# Mutations in a minibinder directed at Aphanomyces stellatus Aste57867_19595

## Sequences and site

Target, the Aste57867_19595 protein or possibly one domain of it: MSPTTTHLKEGKANSLVFAGVNFNIYKVRIQAKLRDKGLWKVVSGEDTRDDDADDDDEFDSKEDKAFDILVNSLDDDNLAYVSHVTTSKEVWDLLVTRYEARTYAEVSHVIHELHTKVYAPGSSMQKHVTDMRGLQQKLLLMGSRVDDDMLGRILLTSVKEAFPRRWKYCAAANRLQRSTRLPTGCWPRKMK

Starting binder, 63 residues: SPVALPIYLALDEDLFIVPEMVEVPIPPDMTPEEVEAENEALRELAEELDEIFARARRARRRR

Predicted structure:
Amino acid sequence: MSPTTTHLKEGKANSLVFAGVNFNIYKVRIQAKLRDKGLWKVVSGEDTRDDDADDDDEFDSKEDKAFDILVNSLDDDNLAYVSHVTTSKEVWDLLVTRYEARTYAEVSHVIHELHTKVYAPGSSMQKHVTDMRGLQQKLLLMGSRVDDDMLGRILLTSVKEAFPRRWKYCAAANRLQRSTRLPTGCWPRKMK
Amino acid sequence: SPVALPIYLALDEDLFIVPEMVEVPIPPDMTPEEVEAENEALRELAEELDEIFARARRARRRR
């Protein structure tokens, strides 16, 4: 049981090394780096090698630089995944293919958690709402926005079973008003 | 001791939240102690909803 922590690196270096966590953040950072060096259009495929251009050396030089930046931004697992291709565009397309489904699954999991959260009777209402705001913030950081109108609706849904005797009487009062004429103060206007 | 809460309706899978507050009646089968415990949680809920929807209104005006 020798501790390996003295020889393990936390990965606190300022290098851009993607280890498969939070592809959306990696995507933003690596695109910015490639754009800063004038290389993004080669990676995205907007610039392609032209048979008729005399200076294909310029494209080839950019491709070499872009490939170098991309492969050196990856941990060994991701490097192995892309090791069979030879162009920066192919590396990029493989990473997008691999991680867009993972990112979607992560976002979907947090959305599901937010929409299924249930207030436990007797627990702190403030903590319940704070937890829901935390999930909202987590989604924002993952690029999937839930606005405050939706948060309010989700919060109302999360508490609807916590006060069954209170909601029962409110629903009965609304039915009585409806049976005598069109709804009054309890009936909604559409939310904009 | 009634508490005013926003109400909502579900229409064709859309959720509509009424901006008006409605007092939640006190059922005859609850003791005053039960009502007071629930009212505390409901007051906190109403305060949080007021803040959330106030922020939503401010965000719409900025756009």
């Amino acid at each position: 049981m020798s501790p390996t922590t003295t020889h393990l690196k936390e990965g606190k270096a300022n290098s851009l090394v993607f280890a498969g966590v939070n592809f959306n953040i990696y995507k933003v950072r690596i695109q910015a780096k490639l754009r800063d060096k004038g290389l993004w259009k080669v990676v995205s495929g907007e610039d392609t090698r032209d048979d008729d251009a005399d200076d294909d050396d310029e494209f080839d030089s950019k491709e070499d630089k872009a490939f170098d930046i991309l492969v050196n931004s990856l941990d060994d697992d991701n490097l192995a995944y892309v090791s069979h291709v030879t162009t920066s565009k192919e590396v990029w397309d493989l990473l997008v293919t691999r991680y867009e489904a993972r990112t979607y699954a992560e976002v979907s999991h947090v959305i599901h958690e937010l929409h299924t959260k249930v207030y436990a009777p007797g627990s702190s209402m403030q903590k319940h709402v704070t937890d829901m705001r935390g999930l909202q913030q987590k989604l924002l950081l993952m690029g999937s926005r839930v606005d405050d109108d939706m948060l309010g609706r989700i919060l109302l849904t999360s508490v609807k079973e916590a006060f069954p005797r209170r909601w029962k009487y409110c629903a009965a009062a609304n039915r009585l008003q409806r049976s005598t004429r069109l709804p009054t103060g309890c009936w909604p206007r559409k939310m904009k | 001791s009634p508490v005013a809460l926003p109400i909502y309706l579900a229409l064709d899978e859309d959720l509509f939240i009424v901006p008006e507050m409605v007092e939640v009646p006190i059922p005859p089968d609850m003791t005053p102690e039960e009502v007071e415990a629930e009212n505390e949680a409901l007051r906190e809920l109403a305060e949080e909803l007021d803040e959330i929807f106030a922020r939503a209104r401010r965000a719409r005006r900025r756009r």

The site combines a largely hydrophobic helical surface (M125, V129, L155, L156, V159), charged residues (R133, D148, D149, R153), and a loop carrying F163, R165 and R166 that leads into a strand, W167 to C170. The binder presents two strands and a long helix. Residues numbered up to 63 are the binder's, and higher numbers are the target's.

All structures and binding effects here come from computation, not experiment. Each round is compared with the reference, the best design up to that point.

## Round 1: R60Y

R60Y is predicted to be neutral, and the reference is unchanged. Near the end of the binder helix, R60 forms a salt bridge with D149. Tyrosine makes no lasting contact, and the binder shifts so that F53 reaches D149. The salt bridge appears dispensable, or the new contact offsets its loss.

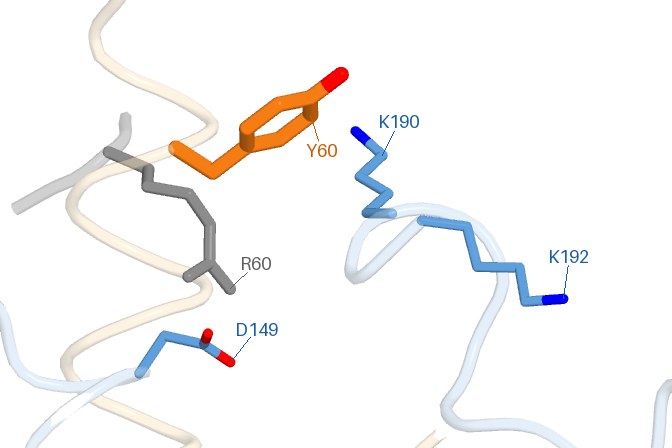
R60Y near target D149, K190 and K192, with the old side chain gray, the new one orange and target residues blue. These views use one predicted model apiece and draw its polar contacts as dashes; a bond that most other predictions lack is treated as absent in the text.

## Round 2: F16M and N39A

This pair is predicted to be harmful and is dropped. F16, in the second strand, only grazes R189, and methionine finds no partner. In the helix, alanine cannot make the hydrogen bond that N39 forms with R166. The binder also moves, separating P25, P27 and P28 from Y169. The lost hydrogen bond is a plausible cause, but the two mutations are not tested apart.

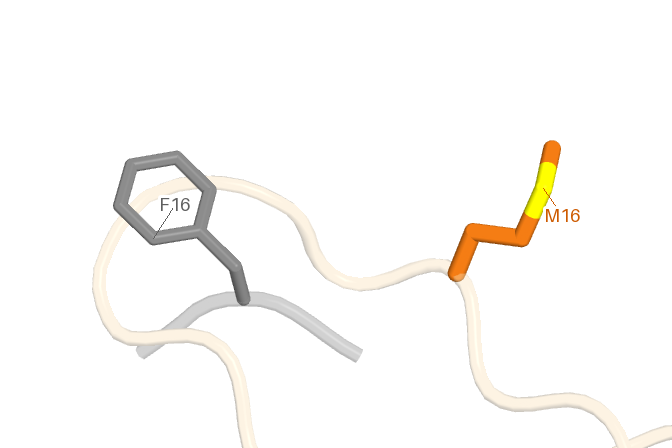
F16M, with the old binder overlaid on the new pose and no target residue near enough to draw.

## Round 3: L15K and L42V

The prediction for L15K with L42V is neutral, so neither is kept. Lysine gives up the second-strand contact of L15 with R153, a neighbour of like charge. In the repositioned helix, V42 retains the contact with F163 and adds R166. A smaller hydrophobic residue seems tolerable there, although opposing effects could cancel.

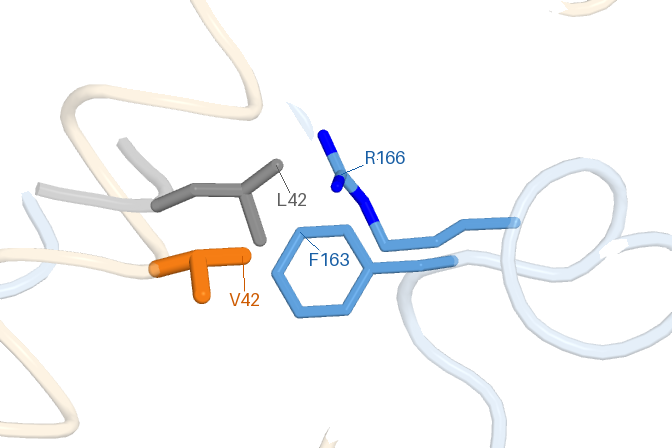
L42V beside target F163 and R166, with the old binder overlaid on the new pose.

## Round 4: P6H and R55A

Together, P6H and R55A are predicted to be helpful, and they give the new reference. P6, in the first strand, has only a marginal contact with L156, whereas histidine rests against R166. In the helix, alanine gives up the salt bridge of R55 with D148 but removes a positive charge close to R133.

The binder settles differently: L5 gains a backbone hydrogen bond to R166, L9 meets L156 and L42 meets R166, while P25 and P28 leave Y169. The first strand now pairs with the target strand. Replacing proline, which lacks a backbone NH, may ease that pairing, and relieving charge repulsion may also help. Neither mutation can be credited alone.

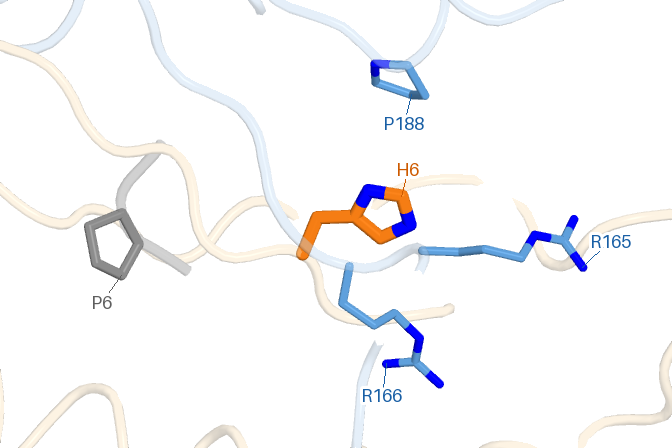
P6H near target R165, R166 and P188, with the old binder overlaid on the new pose.

## Round 5: I7F and A41T

These mutations are predicted to be harmful and are set aside. I7 lies against W167 and forms backbone hydrogen bonds with R166 and K168. Phenylalanine touches W167 and L156 but lacks those bonds. In the helix, T41 keeps the contact of alanine with F163 and adds Y119. Weaker strand pairing may outweigh the added contacts, though threonine could contribute to the loss.

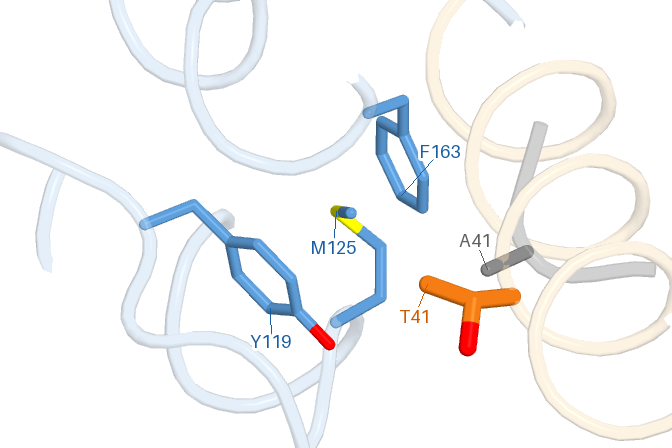
A41T among target Y119, M125 and F163.

## Round 6: V35Y and E48D

A harmful effect is predicted for these two helix mutations, and the reference stands. Tyrosine turns the glancing contact of V35 with R166 into a fuller one, and D48 touches V129 as glutamate does. The binder shifts, bringing E44 against Q126. These contacts do not explain the result.

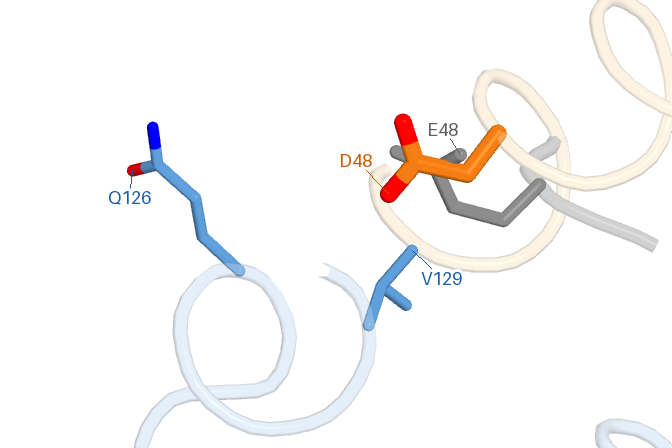
E48D beside target Q126 and V129.

## Round 7: I7Q and A10M

This first-strand pair is also predicted to be harmful and is discarded. Glutamine loses both the W167 contact and the backbone bonds of I7, and methionine loses the contact of A10 with A173. L5, H6 and L9 give up contacts too, while loop residues P28 and D29 engage Y169 and R165. The strand seems to disengage, though either mutation could be responsible.

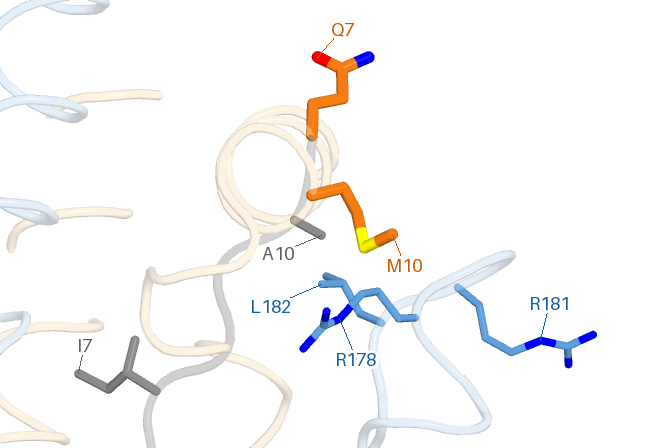
I7Q and A10M with target R178, R181 and L182, the old binder overlaid on the new pose.

## Round 8: N39Q

On its own, N39Q is predicted to be harmful, and asparagine stays. Glutamine offers the same amide on a longer side chain, yet it only brushes R166 and loses the hydrogen bond. The binder shifts and L42 also leaves R166. Together with round 2, this suggests that the bond matters and depends on the reach of asparagine.

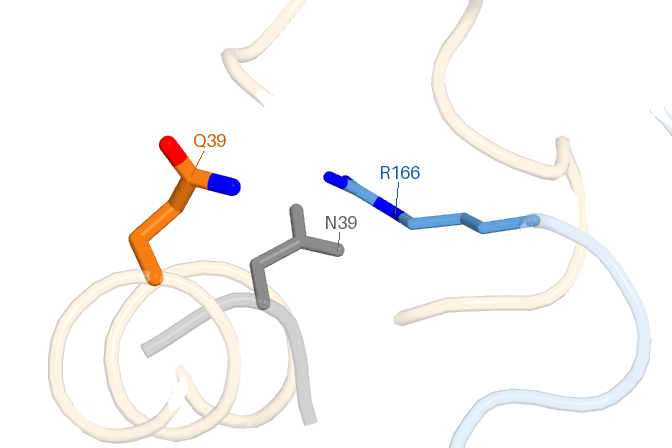
N39Q beside target R166.

## Round 9: A10S

A10S is predicted to be helpful and joins the reference. At the end of the paired strand, alanine touches A173, whereas serine lies against C170. Elsewhere, I17 gains a contact with L156 and P27 with R165. A small polar side chain may seat this end better, but no new hydrogen bond is evident to account for the gain.

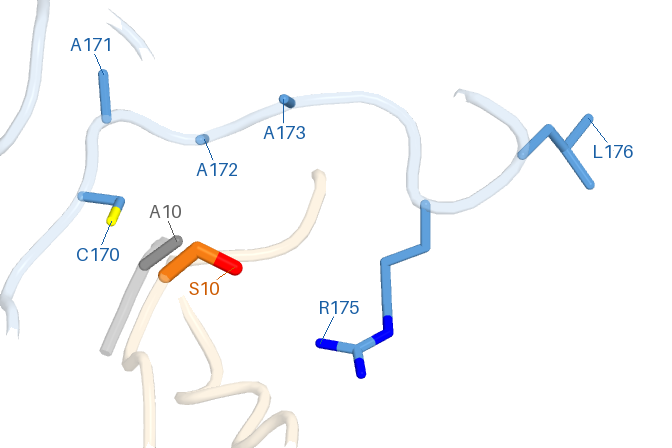
A10S near target C170, A171, A172 and A173.

## Round 10: V24E and A41L

This combination is predicted to be neutral and is not adopted. V24, in the second strand, has no consistent partner, while glutamate forms a salt bridge with K168. L41 touches F163 as alanine does, and H6 gains a hydrogen bond to the R165 backbone. The added polar contacts bring no net benefit, perhaps because they compete with water.

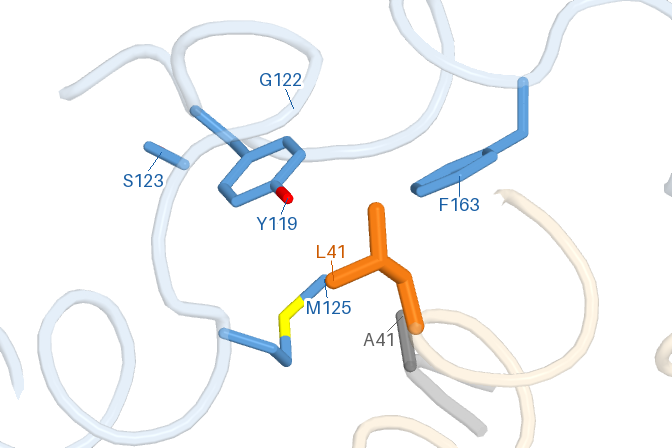
A41L near target Y119, M125 and F163.

## Round 11: L9F

L9F is predicted to be very harmful, so leucine remains. L9 fits against L156 and Y169 and makes backbone hydrogen bonds with K168 and C170. Phenylalanine keeps L156 and trades Y169 for W167, but both bonds disappear as the binder moves. The rigid ring is probably too bulky to let the strands pair at this point.

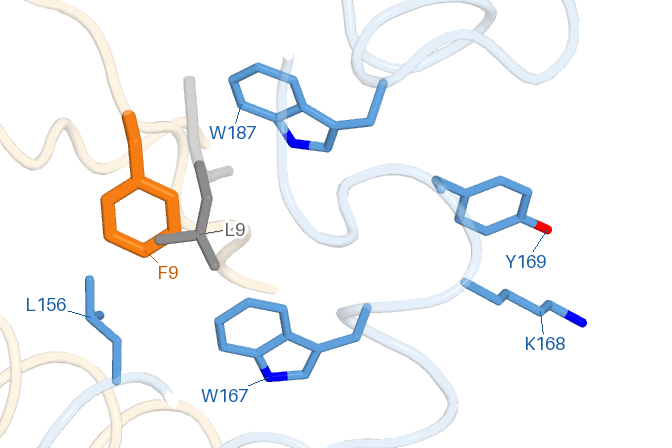
L9F among target L156, W167, K168, Y169 and W187.

## Round 12: Y8R

The prediction for Y8R is strongly harmful, and it is rejected. Y8 lies across K168 and C170 on the target strand, whereas arginine holds no contact. In the altered pose, H6 meets W167 and C170, and I7 loses its backbone bonds and its W167 contact. The aromatic ring may hold the strands in register, and a positive charge beside K168 may add repulsion.

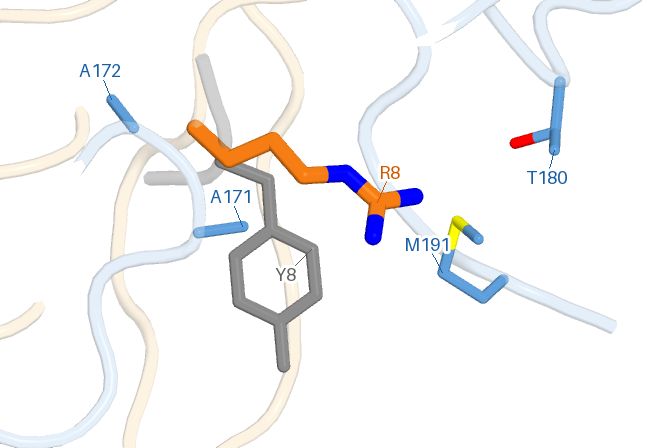
Y8R with target A171, A172, T180 and M191, the old binder overlaid on the new pose.

## Round 13: A41M

A41M is predicted to be harmful and is not carried forward. Methionine keeps F163 and extends to Y119 and P121, but the binder shifts and I52 loses R133. The long side chain may displace the helix. Bulk alone is an incomplete explanation, since leucine is tolerated alongside V24E in round 10.

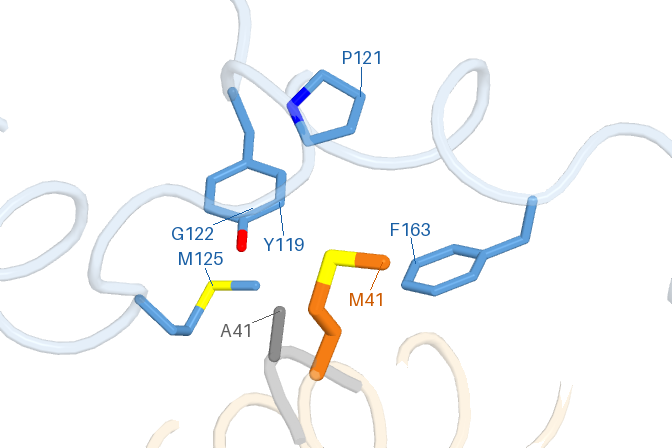
A41M near target Y119, P121, M125 and F163.

## Round 14: V24E and I52M

No net change is predicted, and the reference is retained. This time E24 has no lasting contact, so its earlier salt bridge looks unreliable. In the helix, I52 touches R133 and D148, while methionine keeps R133 and swaps D148 for L151 and L155. Other contacts are both gained and lost, and the more hydrophobic surroundings yield no clear advantage.

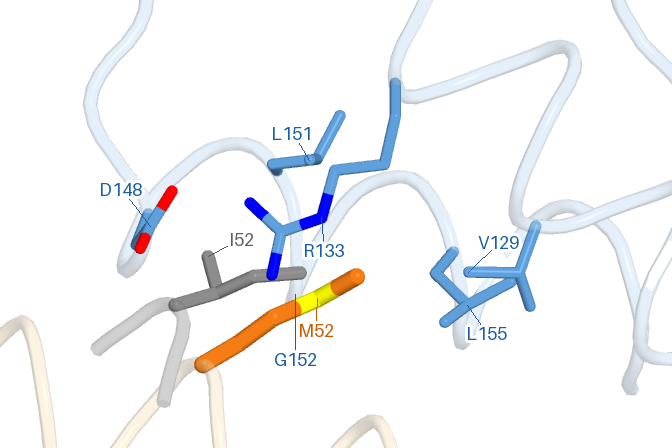
I52M among target R133, D148, L151 and L155.

## Round 15: Y8M

Y8M is predicted to be harmful, and tyrosine is kept. Methionine loses the contacts with K168 and C170, the binder moves, and L9 meets W187. Again I7 loses its backbone bonds and W167. Because an uncharged replacement also disrupts pairing, loss of the tyrosine side chain is the likely common cause, with charge perhaps explaining the larger penalty for arginine.

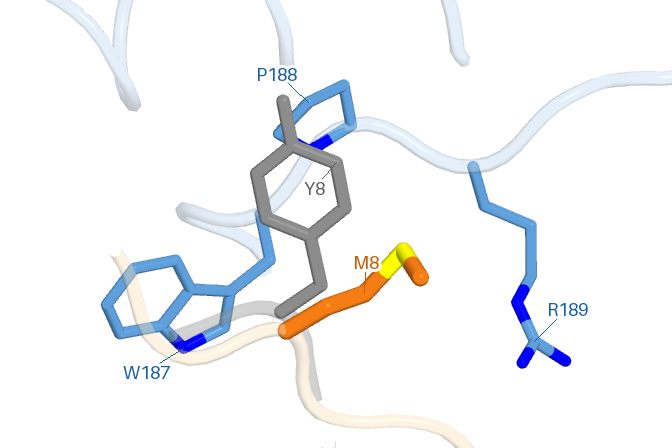
Y8M with target W187, P188 and R189, the old binder overlaid on the new pose.

## Resulting design

The best design carries P6H, A10S and R55A. It is predicted to bind far better than the start, and its interface is modelled with confidence.

Its sequence is: SPVALHIYLSLDEDLFIVPEMVEVPIPPDMTPEEVEAENEALRELAEELDEIFAAARRARRRR

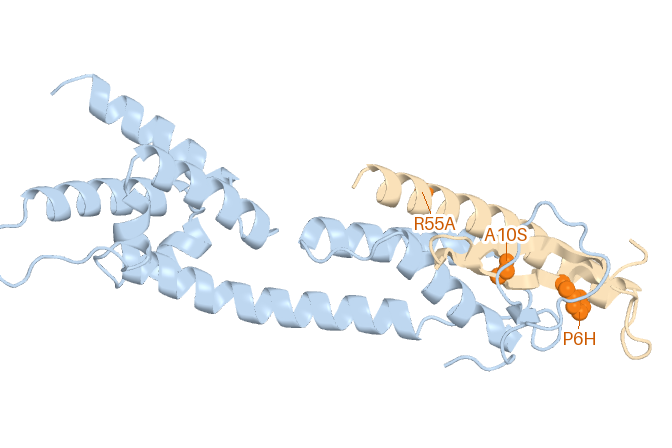
The whole complex, with the target pale blue, the binder pale orange and side chains that differ from the start as orange spheres.

## What this target wants from a binder

The predictions favor a binder strand paired with target R166 to C170 through the backbones of positions 7 and 9. The preferred side chains are isoleucine at 7 against W167, tyrosine at 8 across K168 and C170, leucine at 9 against L156 and Y169, and a small serine at 10. Histidine at 6 and alanine at 55 are favored as a pair.

On the helix, the predictions favor asparagine at 39 to hydrogen-bond with R166, and alanine at 41 beside F163. In the modelled complex, hydrophobic L42, L45, L49 and F53 cover F163, M125, L155 and L156, flanked by salt bridges from E38 to R166 and from E48 to R133. Most of these supporting residues are not tested individually.

The predictions argue against phenylalanine at 9, arginine or methionine at 8, glutamine at 39 and methionine at 41. Extra contacts and peripheral salt bridges are not expected to help reliably, and the largest predicted losses accompany disrupted strand pairing.